# Nanobody designs against sulfur reduction protein DsrE

The target was the bacterial sulfur reduction protein DsrE, possibly a single domain of it.

Target sequence: MTDNVVIVLSCGTDNPNRSTRALFLAMAAHKEGKNVTVFLLDDGVNIAIQGITENIRAATGDSADDHLSYLQANNVPILVCTPCAKYRRMTEENMIEGARLATGAELIGLSCNGTVISL

Starting nanobody sequence: EVQLVESGGGLVQPGGSLRLSCAASGRTIRYPAMAWYRQAPGKGRELVAGILGKDRITYADSVKGRFTISRDNAKNTLYLQMNSLRPEDTAVYYCAAVRYARRGWGSPDGSRFDYWGQGTLVTVSS

Folding the sequences together gives this model.
């Protein structure tokens, strides 16, 4: 009985293919009716910076912007690792709508109650 | 490229109703945030109503209870139902959209929106 999917992403602009795939999988899981959460770690927190996905170009040709637009339109939670964001001087004020700071404890709780796909 | 095309404006008597539509076309099939702004002669542009996702809605105080914003994501269409119209509602109404929502997305001046239509005139006059 698990309809919960956690997409953990540790790459941002440093790996445009992987970051685009993670956002695609979050969208695909939501389209399959799953309860989706995106958890951003390390360089993946850059995805939550306003405007950053404009600079992501995947070799597969699909758009990280389009995937992110889908997630926002459907209120999919986007959780951002607090120490990773703090190191990069991010605040919730300069993040995209729908993103919030979160803790490792929250990620562990999610992982205990759902399927994790980590990229 | 993205195009927003408004329709439904016109001349209406005070107390009347109009329904504005905004059709979005182009490559993108979803906009997390869309909004209606208006500009009366000699005034700055102001927010009328905005919607993020399916149910996060904001209205200007001057239109609460009279106007209803809605969207049809399958058709990429934004609507504004305007009831109990008053002469002070006379303005050019603009549709606005953005591909990903920034914090403060429903700003009074529209600075958070990247795509804009050409506008449709609404005149409320007896």
């Amino acid at each position: 009985m698990t309809d919960n999917v956690v997409i953990v992403l540790s790459c941002g602009t440093d790996n445009p293919n992987r970051s685009t795939r993670a956002l695609f999988l979050a969208m695909a899981a939501h389209k399959e009716g799953k309860n989706v959460t995106v958890f951003l770690l390390d360089d993946g927190v850059n995805i939550a910076i306003q405007g950053i996905t404009e600079n992501i170009r995947a070799a597969t040709g699909d758009s990280a912007d389009d995937h992110l637009s889908y997630l926002q339109a459907n209120n999919v939670p986007i959780l951002v690792c607090t120490p990773c964001a703090k190191y990069r001087r991010m605040t919730e004020e300069n993040m995209i709508e729908g993103a919030r700071l979160a803790t490792g404890a929250e990620l562990i709780g999610l992982s205990c109650n759902g399927t994790v796909i980590s990229l | 490229e993205v195009q927003l095309v408004e329709s439904g404006g016109g001349l209406v008597q005070p107390g009347g109703s109009l329904r504005l539509s905004c059709a979005a076309s182009g490559r993108t099939i979803r906009y997390p945030a869309m909004a209606w702004y208006r500009q009366a002669p000699g005034k700055g542009r102001e927010l009328v109503a905005g919607i993020l996702g399916k149910d996060r809605i904001t209205y200007a105080d001057s239109v609460k209870g009279r106007f209803t914003i809605s969207r049809d994501n399958a058709k990429n269409t934004l609507y504004l139902q305007m009831n109990s119209l008053r002469p002070e509602d006379t303005a050019v109404y603009y549709c606005a959209a953005v591909r990903y929502a920034r914090r403060g997305w429903g700003s009074p001046d529209g600075s958070r929106f990247d795509y804009w239509g050409q506008g449709t005139l609404v005149t409320v006059s007896s």

The site comprised a helical surface from Asp65 to Asn74 and the adjoining Asn75, together with Gln50 to Glu54 and a loop and strand between Glu92 and Arg100. Numbering is sequential along each chain, without an antibody scheme. All structures and outcomes were predicted rather than measured, and real binding may differ. The starting design could not be placed reliably on the target.

## 1. Positions 30, 105 and 113

Mutating binder arginine 30 to serine (CDR1), tryptophan 105 to lysine and phenylalanine 113 to methionine (both CDR3) was predicted to favor binding. A defined pose emerged, with Ser30 grazing target Ser69, Tyr70 and Ala73. Neither Lys105 nor Met113 made lasting contact, so contacts explained little of the gain. All three mutations were kept.

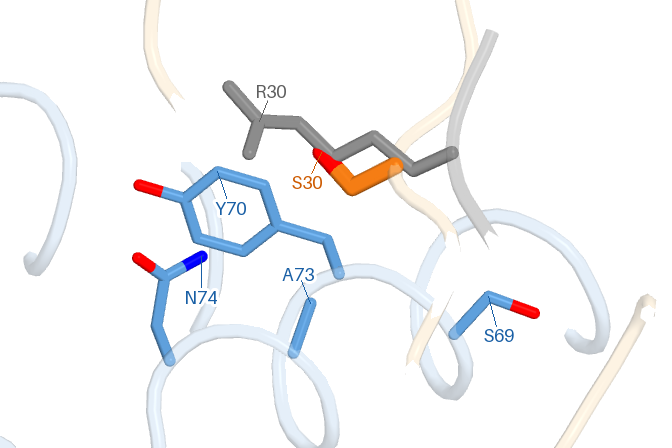
Binder arginine 30 (gray) to serine (orange), with target Ser69, Tyr70, Ala73 and Asn74 (blue). Here and below, any dashes link polar atoms that lie close in one sampled model; the text follows the consensus of the predictions, so the two can differ.

## 2. Positions 32, 100 and 106

The binder variant combining proline 32 to tyrosine, tyrosine 100 to arginine and glycine 106 to leucine lost much predicted affinity. Pro32 had rested against target Ser69 and Gln72, and Tyr100 against target Gly51 and Glu54, hydrogen bonding to the latter. Gly106 had no stable contact. The variant lacked a reliable pose and was discarded.

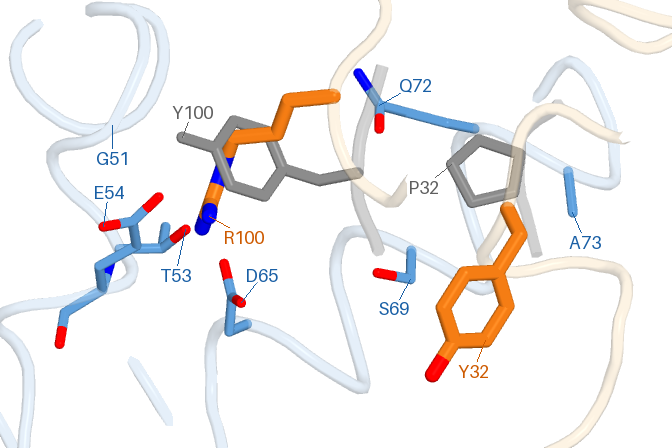
Tyrosine 100 to arginine and proline 32 to tyrosine, overlaid on the earlier pose, near target Glu54 and Ser69.

## 3. Positions 30, 99 and 100

With serine 30 to arginine, arginine 99 to glycine and tyrosine 100 to tryptophan, the binder was expected to bind far less tightly. Its placement became uncertain. Glycine could not replace the salt bridge from Arg99 to target Asp65, which may have contributed.

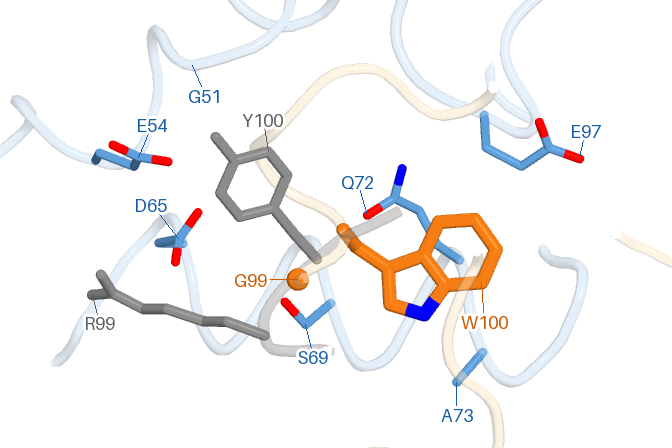
Tyrosine 100 to tryptophan and arginine 99 to glycine, near target Glu54 and Asp65.

## 4. Positions 54, 103 and 104

Following mutation of binder lysine 54 to tyrosine, arginine 103 to lysine and glycine 104 to aspartate, modelled binding was far worse than for the best design so far. Lys54, in CDR2, had lain against target Asn74 and Asn75, while Arg103 had bonded to target Glu92 and nearby backbone. No clear pose remained, perhaps because lysine offers fewer hydrogen bonds than arginine, or because Asp104 repelled target Glu97.

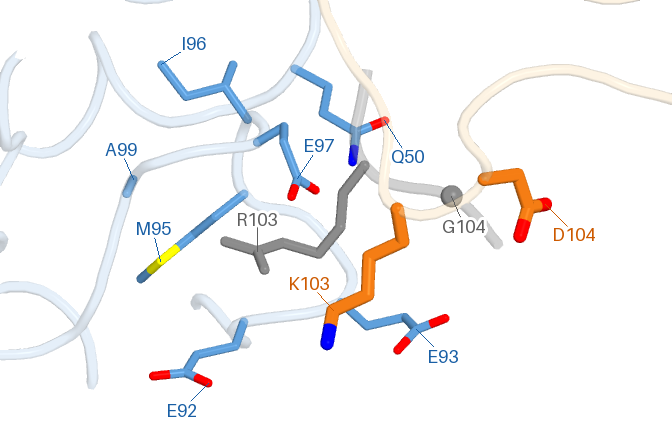
Arginine 103 to lysine and glycine 104 to aspartate, near target Glu92 and Glu97.

## 5. Positions 54, 55 and 102

Mutating binder lysine 54 to arginine, aspartate 55 to glutamate and arginine 102 to proline was predicted to disfavor binding. Asp55 had hydrogen bonded to target Asn75, and Arg102 had paired with target Glu54. The first two mutations conserved charge, whereas proline removed one and may have distorted CDR3. The pose was unresolved.

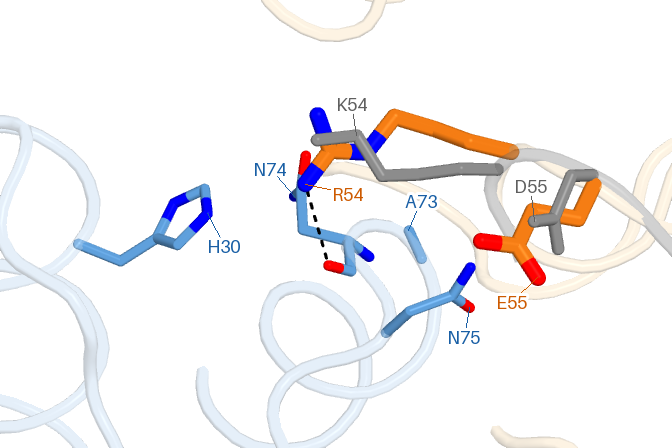
Lysine 54 to arginine and aspartate 55 to glutamate, near target Asn74 and Asn75.

## 6. Positions 29, 54 and 102

The binder variant with isoleucine 29 to arginine, lysine 54 to histidine and arginine 102 to histidine fell sharply in predicted affinity. Ile29 had packed against target Asp66, but the variant had no dependable placement. Mostly neutral histidine was probably a poor substitute in the salt bridge from Arg102 to target Glu54. Design 1 remained the best design so far.

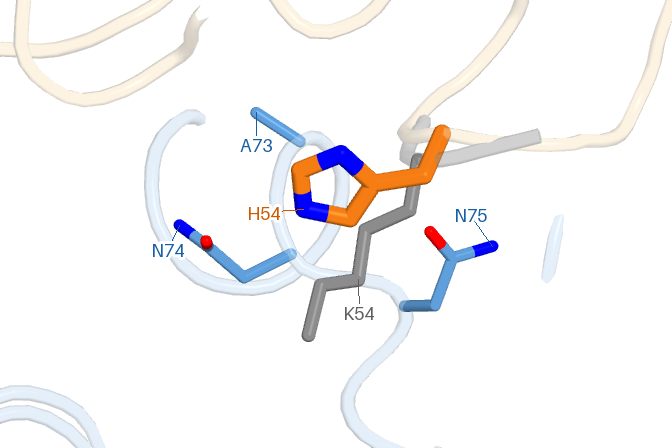
Lysine 54 to histidine, near target Ala73, Asn74 and Asn75.

## 7. Positions 30, 52 and 100

With serine 30 to valine, leucine 52 to tyrosine and tyrosine 100 to leucine, the binder was expected to bind more tightly. Val30 packed against target Tyr70 and Ala73, which serine had only brushed, and Tyr52 preserved the CDR2 contact with target Glu97. Leu100 exchanged target Gly51 and Glu54 for Asp65, Leu68 and Ser69. Nonpolar packing along the helix may have outweighed the losses, which included binder Arg102's salt bridge. All three mutations were carried forward.

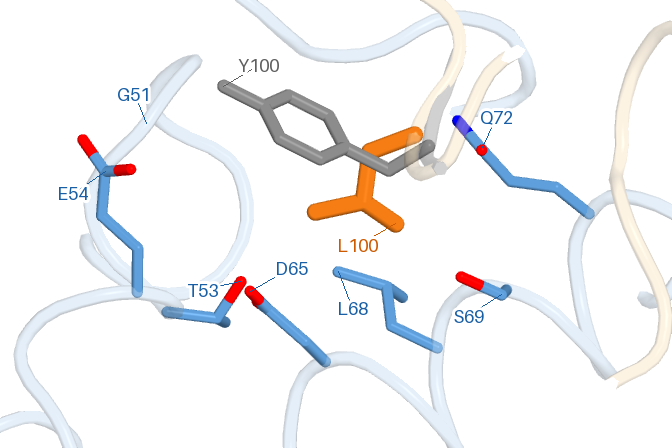
Tyrosine 100 to leucine, near target Glu54, Asp65, Leu68 and Ser69.

## 8. Positions 29, 32 and 102

After mutation of binder isoleucine 29 to phenylalanine, proline 32 to isoleucine and arginine 102 to aspartate, predicted binding was far worse than for design 7. Ile29 and Pro32 had touched the target helix, and Arg102 target Gln50. The pose became uncertain, possibly through added bulk in CDR1 or charge reversal beside an acidic surface.

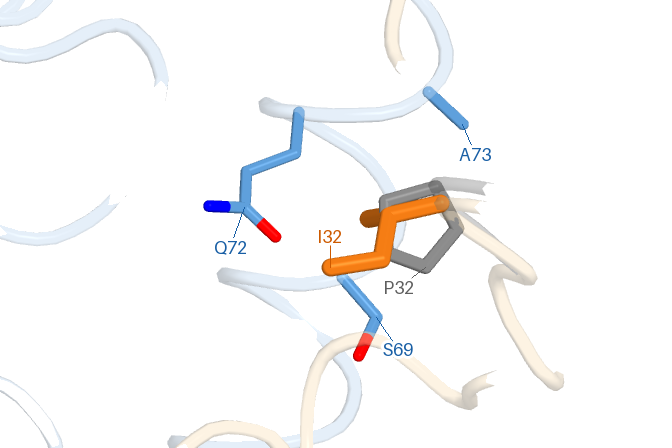
Proline 32 to isoleucine, overlaid on the earlier pose, near target Ser69 and Gln72.

## 9. Positions 99 and 100

Mutating arginine 99 to leucine and leucine 100 to methionine within the binder's CDR3 strongly disfavored modelled binding. Arg99 had formed salt bridges with target Asp65 and Asp66 and a hydrogen bond to target Ser63. A leucine side chain can make none of these, a plausible reason why no credible pose remained.

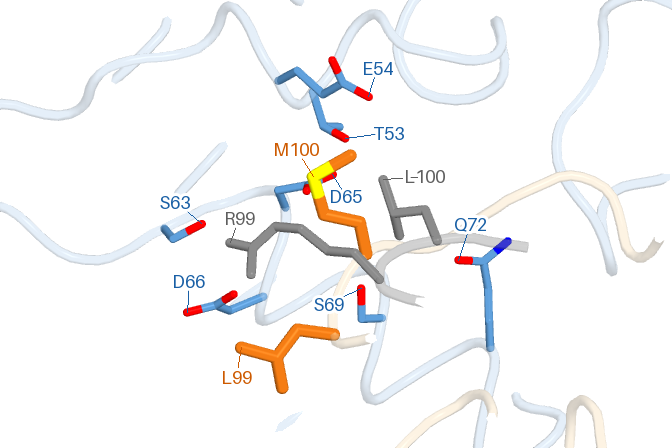
Leucine 100 to methionine and arginine 99 to leucine, near target Asp65 and Asp66.

## 10. Positions 32 and 53

The binder variant carrying proline 32 to threonine and glycine 53 to isoleucine lost much of its computed affinity. Gly53 had skimmed target Gln72, Ala73 and Asn75, perhaps leaving no room for a branched side chain, although Pro32's helix contact was also at stake. No settled pose was found.

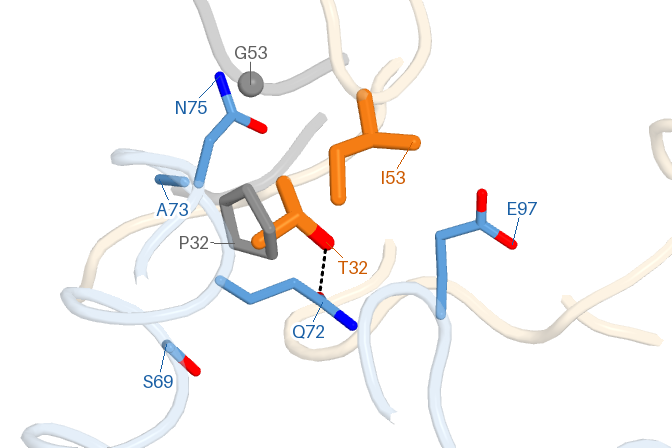
Proline 32 to threonine and glycine 53 to isoleucine, near target Gln72 and Asn75.

## 11. Positions 99 and 103

With arginine 99 to glutamine and arginine 103 to tyrosine, the binder was expected to bind much less tightly. Arg99 had engaged target Asp65 and Asp66, and Arg103 the backbone of target Glu92 and Ala99. Removing both positive charges from this acidic site may explain why the pose became undefined.

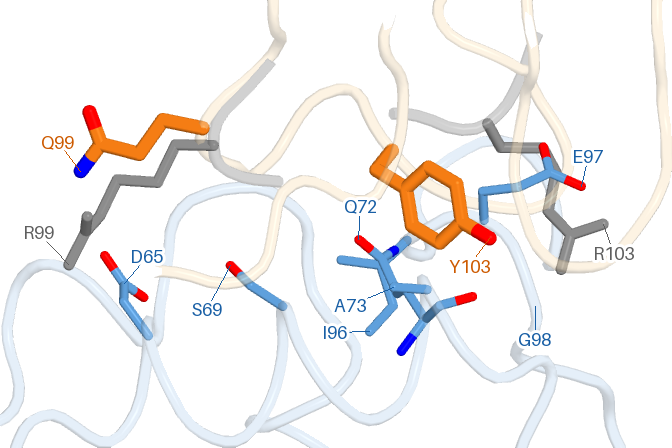
Arginine 103 to tyrosine and arginine 99 to glutamine, overlaid on the earlier pose, near target Asp65 and Glu97.

## 12. Positions 32 and 100

Following mutation of binder proline 32 to tyrosine and leucine 100 to tyrosine, the target was predicted to be bound better than by design 7. The pose shifted, and Tyr32 held no persistent contact. The restored Tyr100 lay against target Ser69, Gln72 and Ala73, with a backbone hydrogen bond to Gln72. Binder Tyr31 gained packing on target Asp66 and Ser69, and binder Lys54 a backbone bond to target Ala73, while binder Ile29, Val30 and Tyr52 lost packing.

Tyr32 had also appeared in design 2, suggesting that its effect depended on the surrounding sequence. Both mutations were retained.

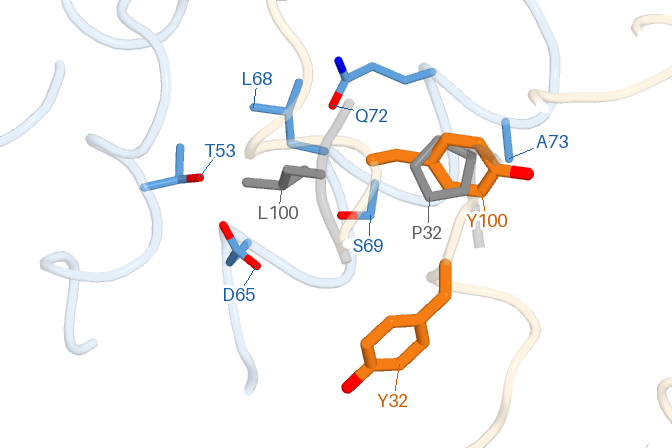
Leucine 100 to tyrosine and proline 32 to tyrosine, near target Ser69, Gln72 and Ala73.

## 13. Positions 56, 104 and 105

Mutating binder arginine 56 to lysine, glycine 104 to aspartate and lysine 105 to phenylalanine was predicted to disfavor binding strongly. Arg56 had paired with target Glu97, and Lys105 had by now settled against target Glu92, Met95 and Ala99. No reliable pose survived. Phenylalanine's inability to donate side-chain hydrogen bonds, or repulsion between Asp104 and target Glu97, may have contributed.

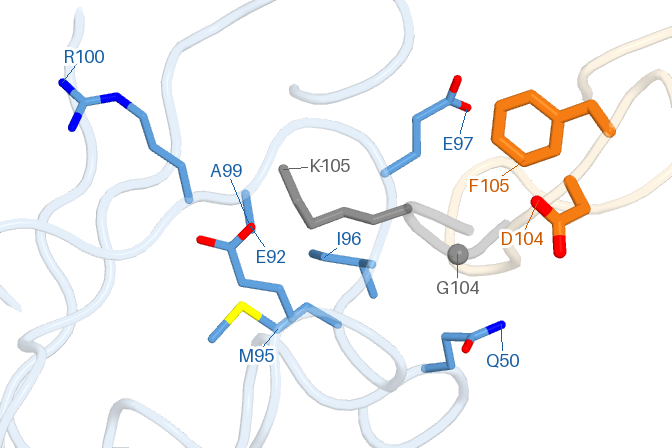
Lysine 105 to phenylalanine and glycine 104 to aspartate, overlaid on the earlier pose, near target Met95 and Glu97.

## 14. Positions 31, 99 and 105

The binder variant with tyrosine 31 to phenylalanine, arginine 99 to lysine and lysine 105 to tryptophan showed a large predicted loss of affinity. Phe31 kept its helix packing and Lys99 both salt bridges. However, Trp105 traded lysine's contacts for packing on target Glu97, and binder Ala101 lost its backbone bond to target Gly51. A poorer fit of CDR3 was a possible cause.

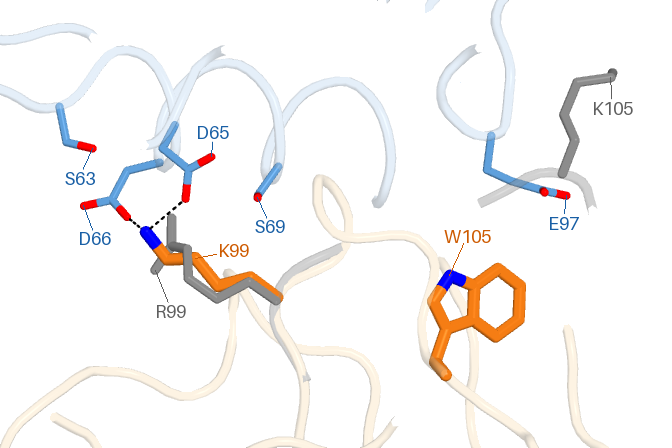
Lysine 105 to tryptophan and arginine 99 to lysine near target Asp65 and Glu97, with the old binder overlaid on the new pose.

## 15. Positions 30 and 104

With valine 30 to tryptophan and glycine 104 to isoleucine, the binder was expected to bind less tightly. Both positions had made only glancing contacts. Trp30 now packed against target Tyr70 and Ile104 against target Gln50, but binder Lys105 lost its packing on target Met95, which the added bulk apparently did not offset.

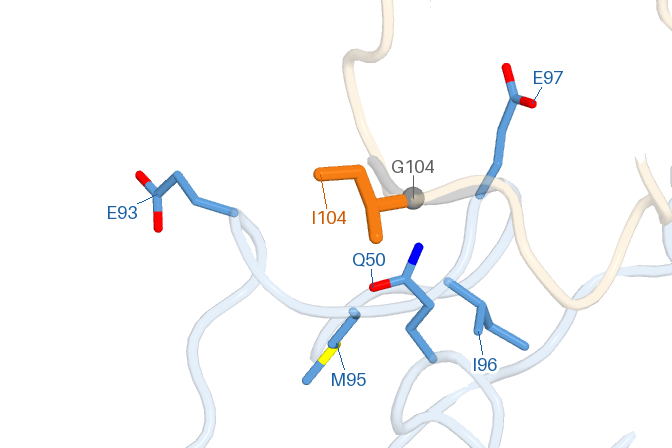
Glycine 104 to isoleucine, near target Gln50 and Met95.

## 16. Positions 27, 56 and 99

After mutation of binder arginine 27 to tyrosine, arginine 56 to phenylalanine and arginine 99 to glutamate, computed binding was far worse than for design 12. These arginines had formed salt bridges with the target's Asp65, Asp66 or Glu97. The variant could not be positioned reliably, consistent with lost attraction and with repulsion of Glu99.

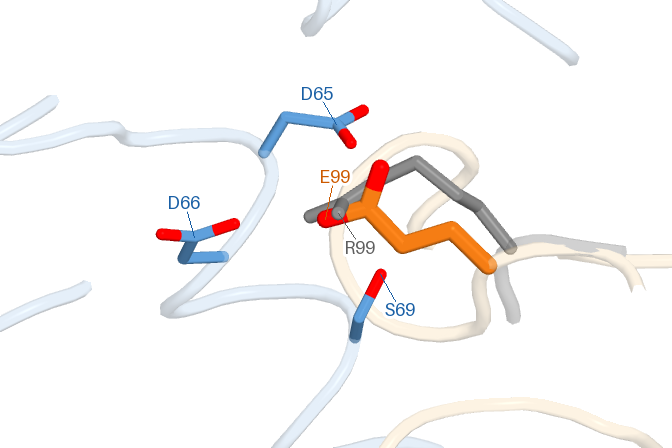
Arginine 99 to glutamate, overlaid on the earlier pose, near target Asp65 and Asp66.

## 17. Positions 31, 100 and 102

Mutating binder tyrosine 31 to arginine, tyrosine 100 to leucine and arginine 102 to histidine greatly disfavored predicted binding. Arg31 gained a salt bridge to target Asp65, but His102 offered target Glu54 only a hydrogen bond in place of a salt bridge. Leu100 left the helix and merely brushed target Gln50, suggesting that its fit in design 7 depended on context.

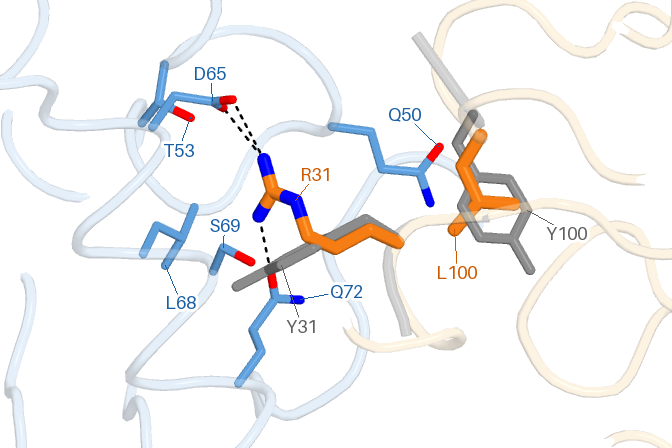
Tyrosine 31 to arginine and tyrosine 100 to leucine near target Gln50 and Asp65, with the old binder overlaid on the new pose.

## 18. Positions 99 and 100

The binder variant combining arginine 99 to serine and tyrosine 100 to aspartate dropped steeply in predicted affinity. It lacked a clear pose, probably because serine could not form salt bridges with target Asp65 and Asp66, and an acid replaced the ring lying on the helix.

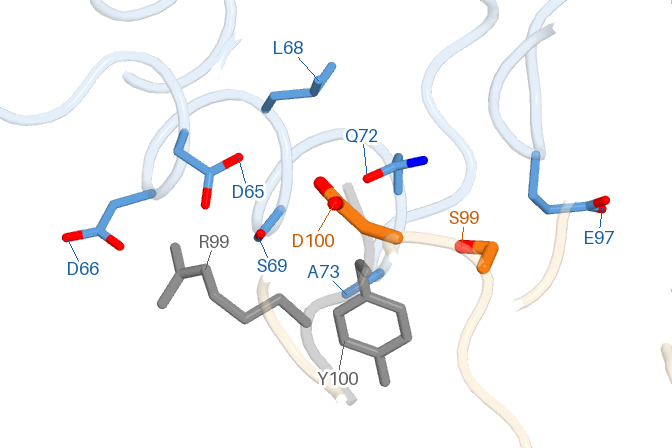
Tyrosine 100 to aspartate and arginine 99 to serine, near target Asp65, Asp66 and Gln72.

## What the predictions favored

Design 12 was best overall, with far better predicted binding than the start and a moderately confident interface. It differed from the start by Val30, Tyr32, Tyr52, Lys105 and Met113.

Final sequence: EVQLVESGGGLVQPGGSLRLSCAASGRTIVYYAMAWYRQAPGKGRELVAGIYGKDRITYADSVKGRFTISRDNAKNTLYLQMNSLRPEDTAVYYCAAVRYARRGKGSPDGSRMDYWGQGTLVTVSS

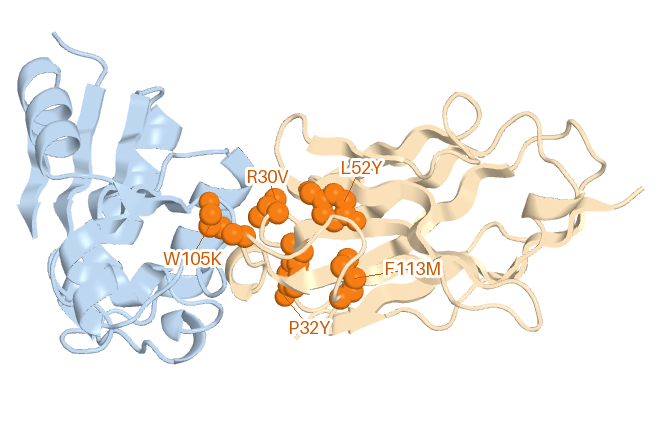
The final complex, with the target pale blue, the binder pale orange and side chains differing from the start as orange spheres.

The predictions favored basic binder residues facing the target's acids: Arg27 at Asp66, Arg99 at Asp65 and Asp66, Arg102 at Glu54, and Arg56 and Arg103 at Glu97. In the final pose, they also favored the binder's aromatic Tyr31 and Tyr100 on the helix, backbone hydrogen bonds from its Lys54 and Ala101, and its flexible Lys105 against target Glu92, Met95 and Ala99.

They disfavored designs that introduced acids into CDR3, replaced binder Lys54, Arg99, Arg102 or Arg103, enlarged binder Gly53 or Gly104, or placed an aromatic ring at position 105. Because mutations always came in groups, these individual preferences remained inferences.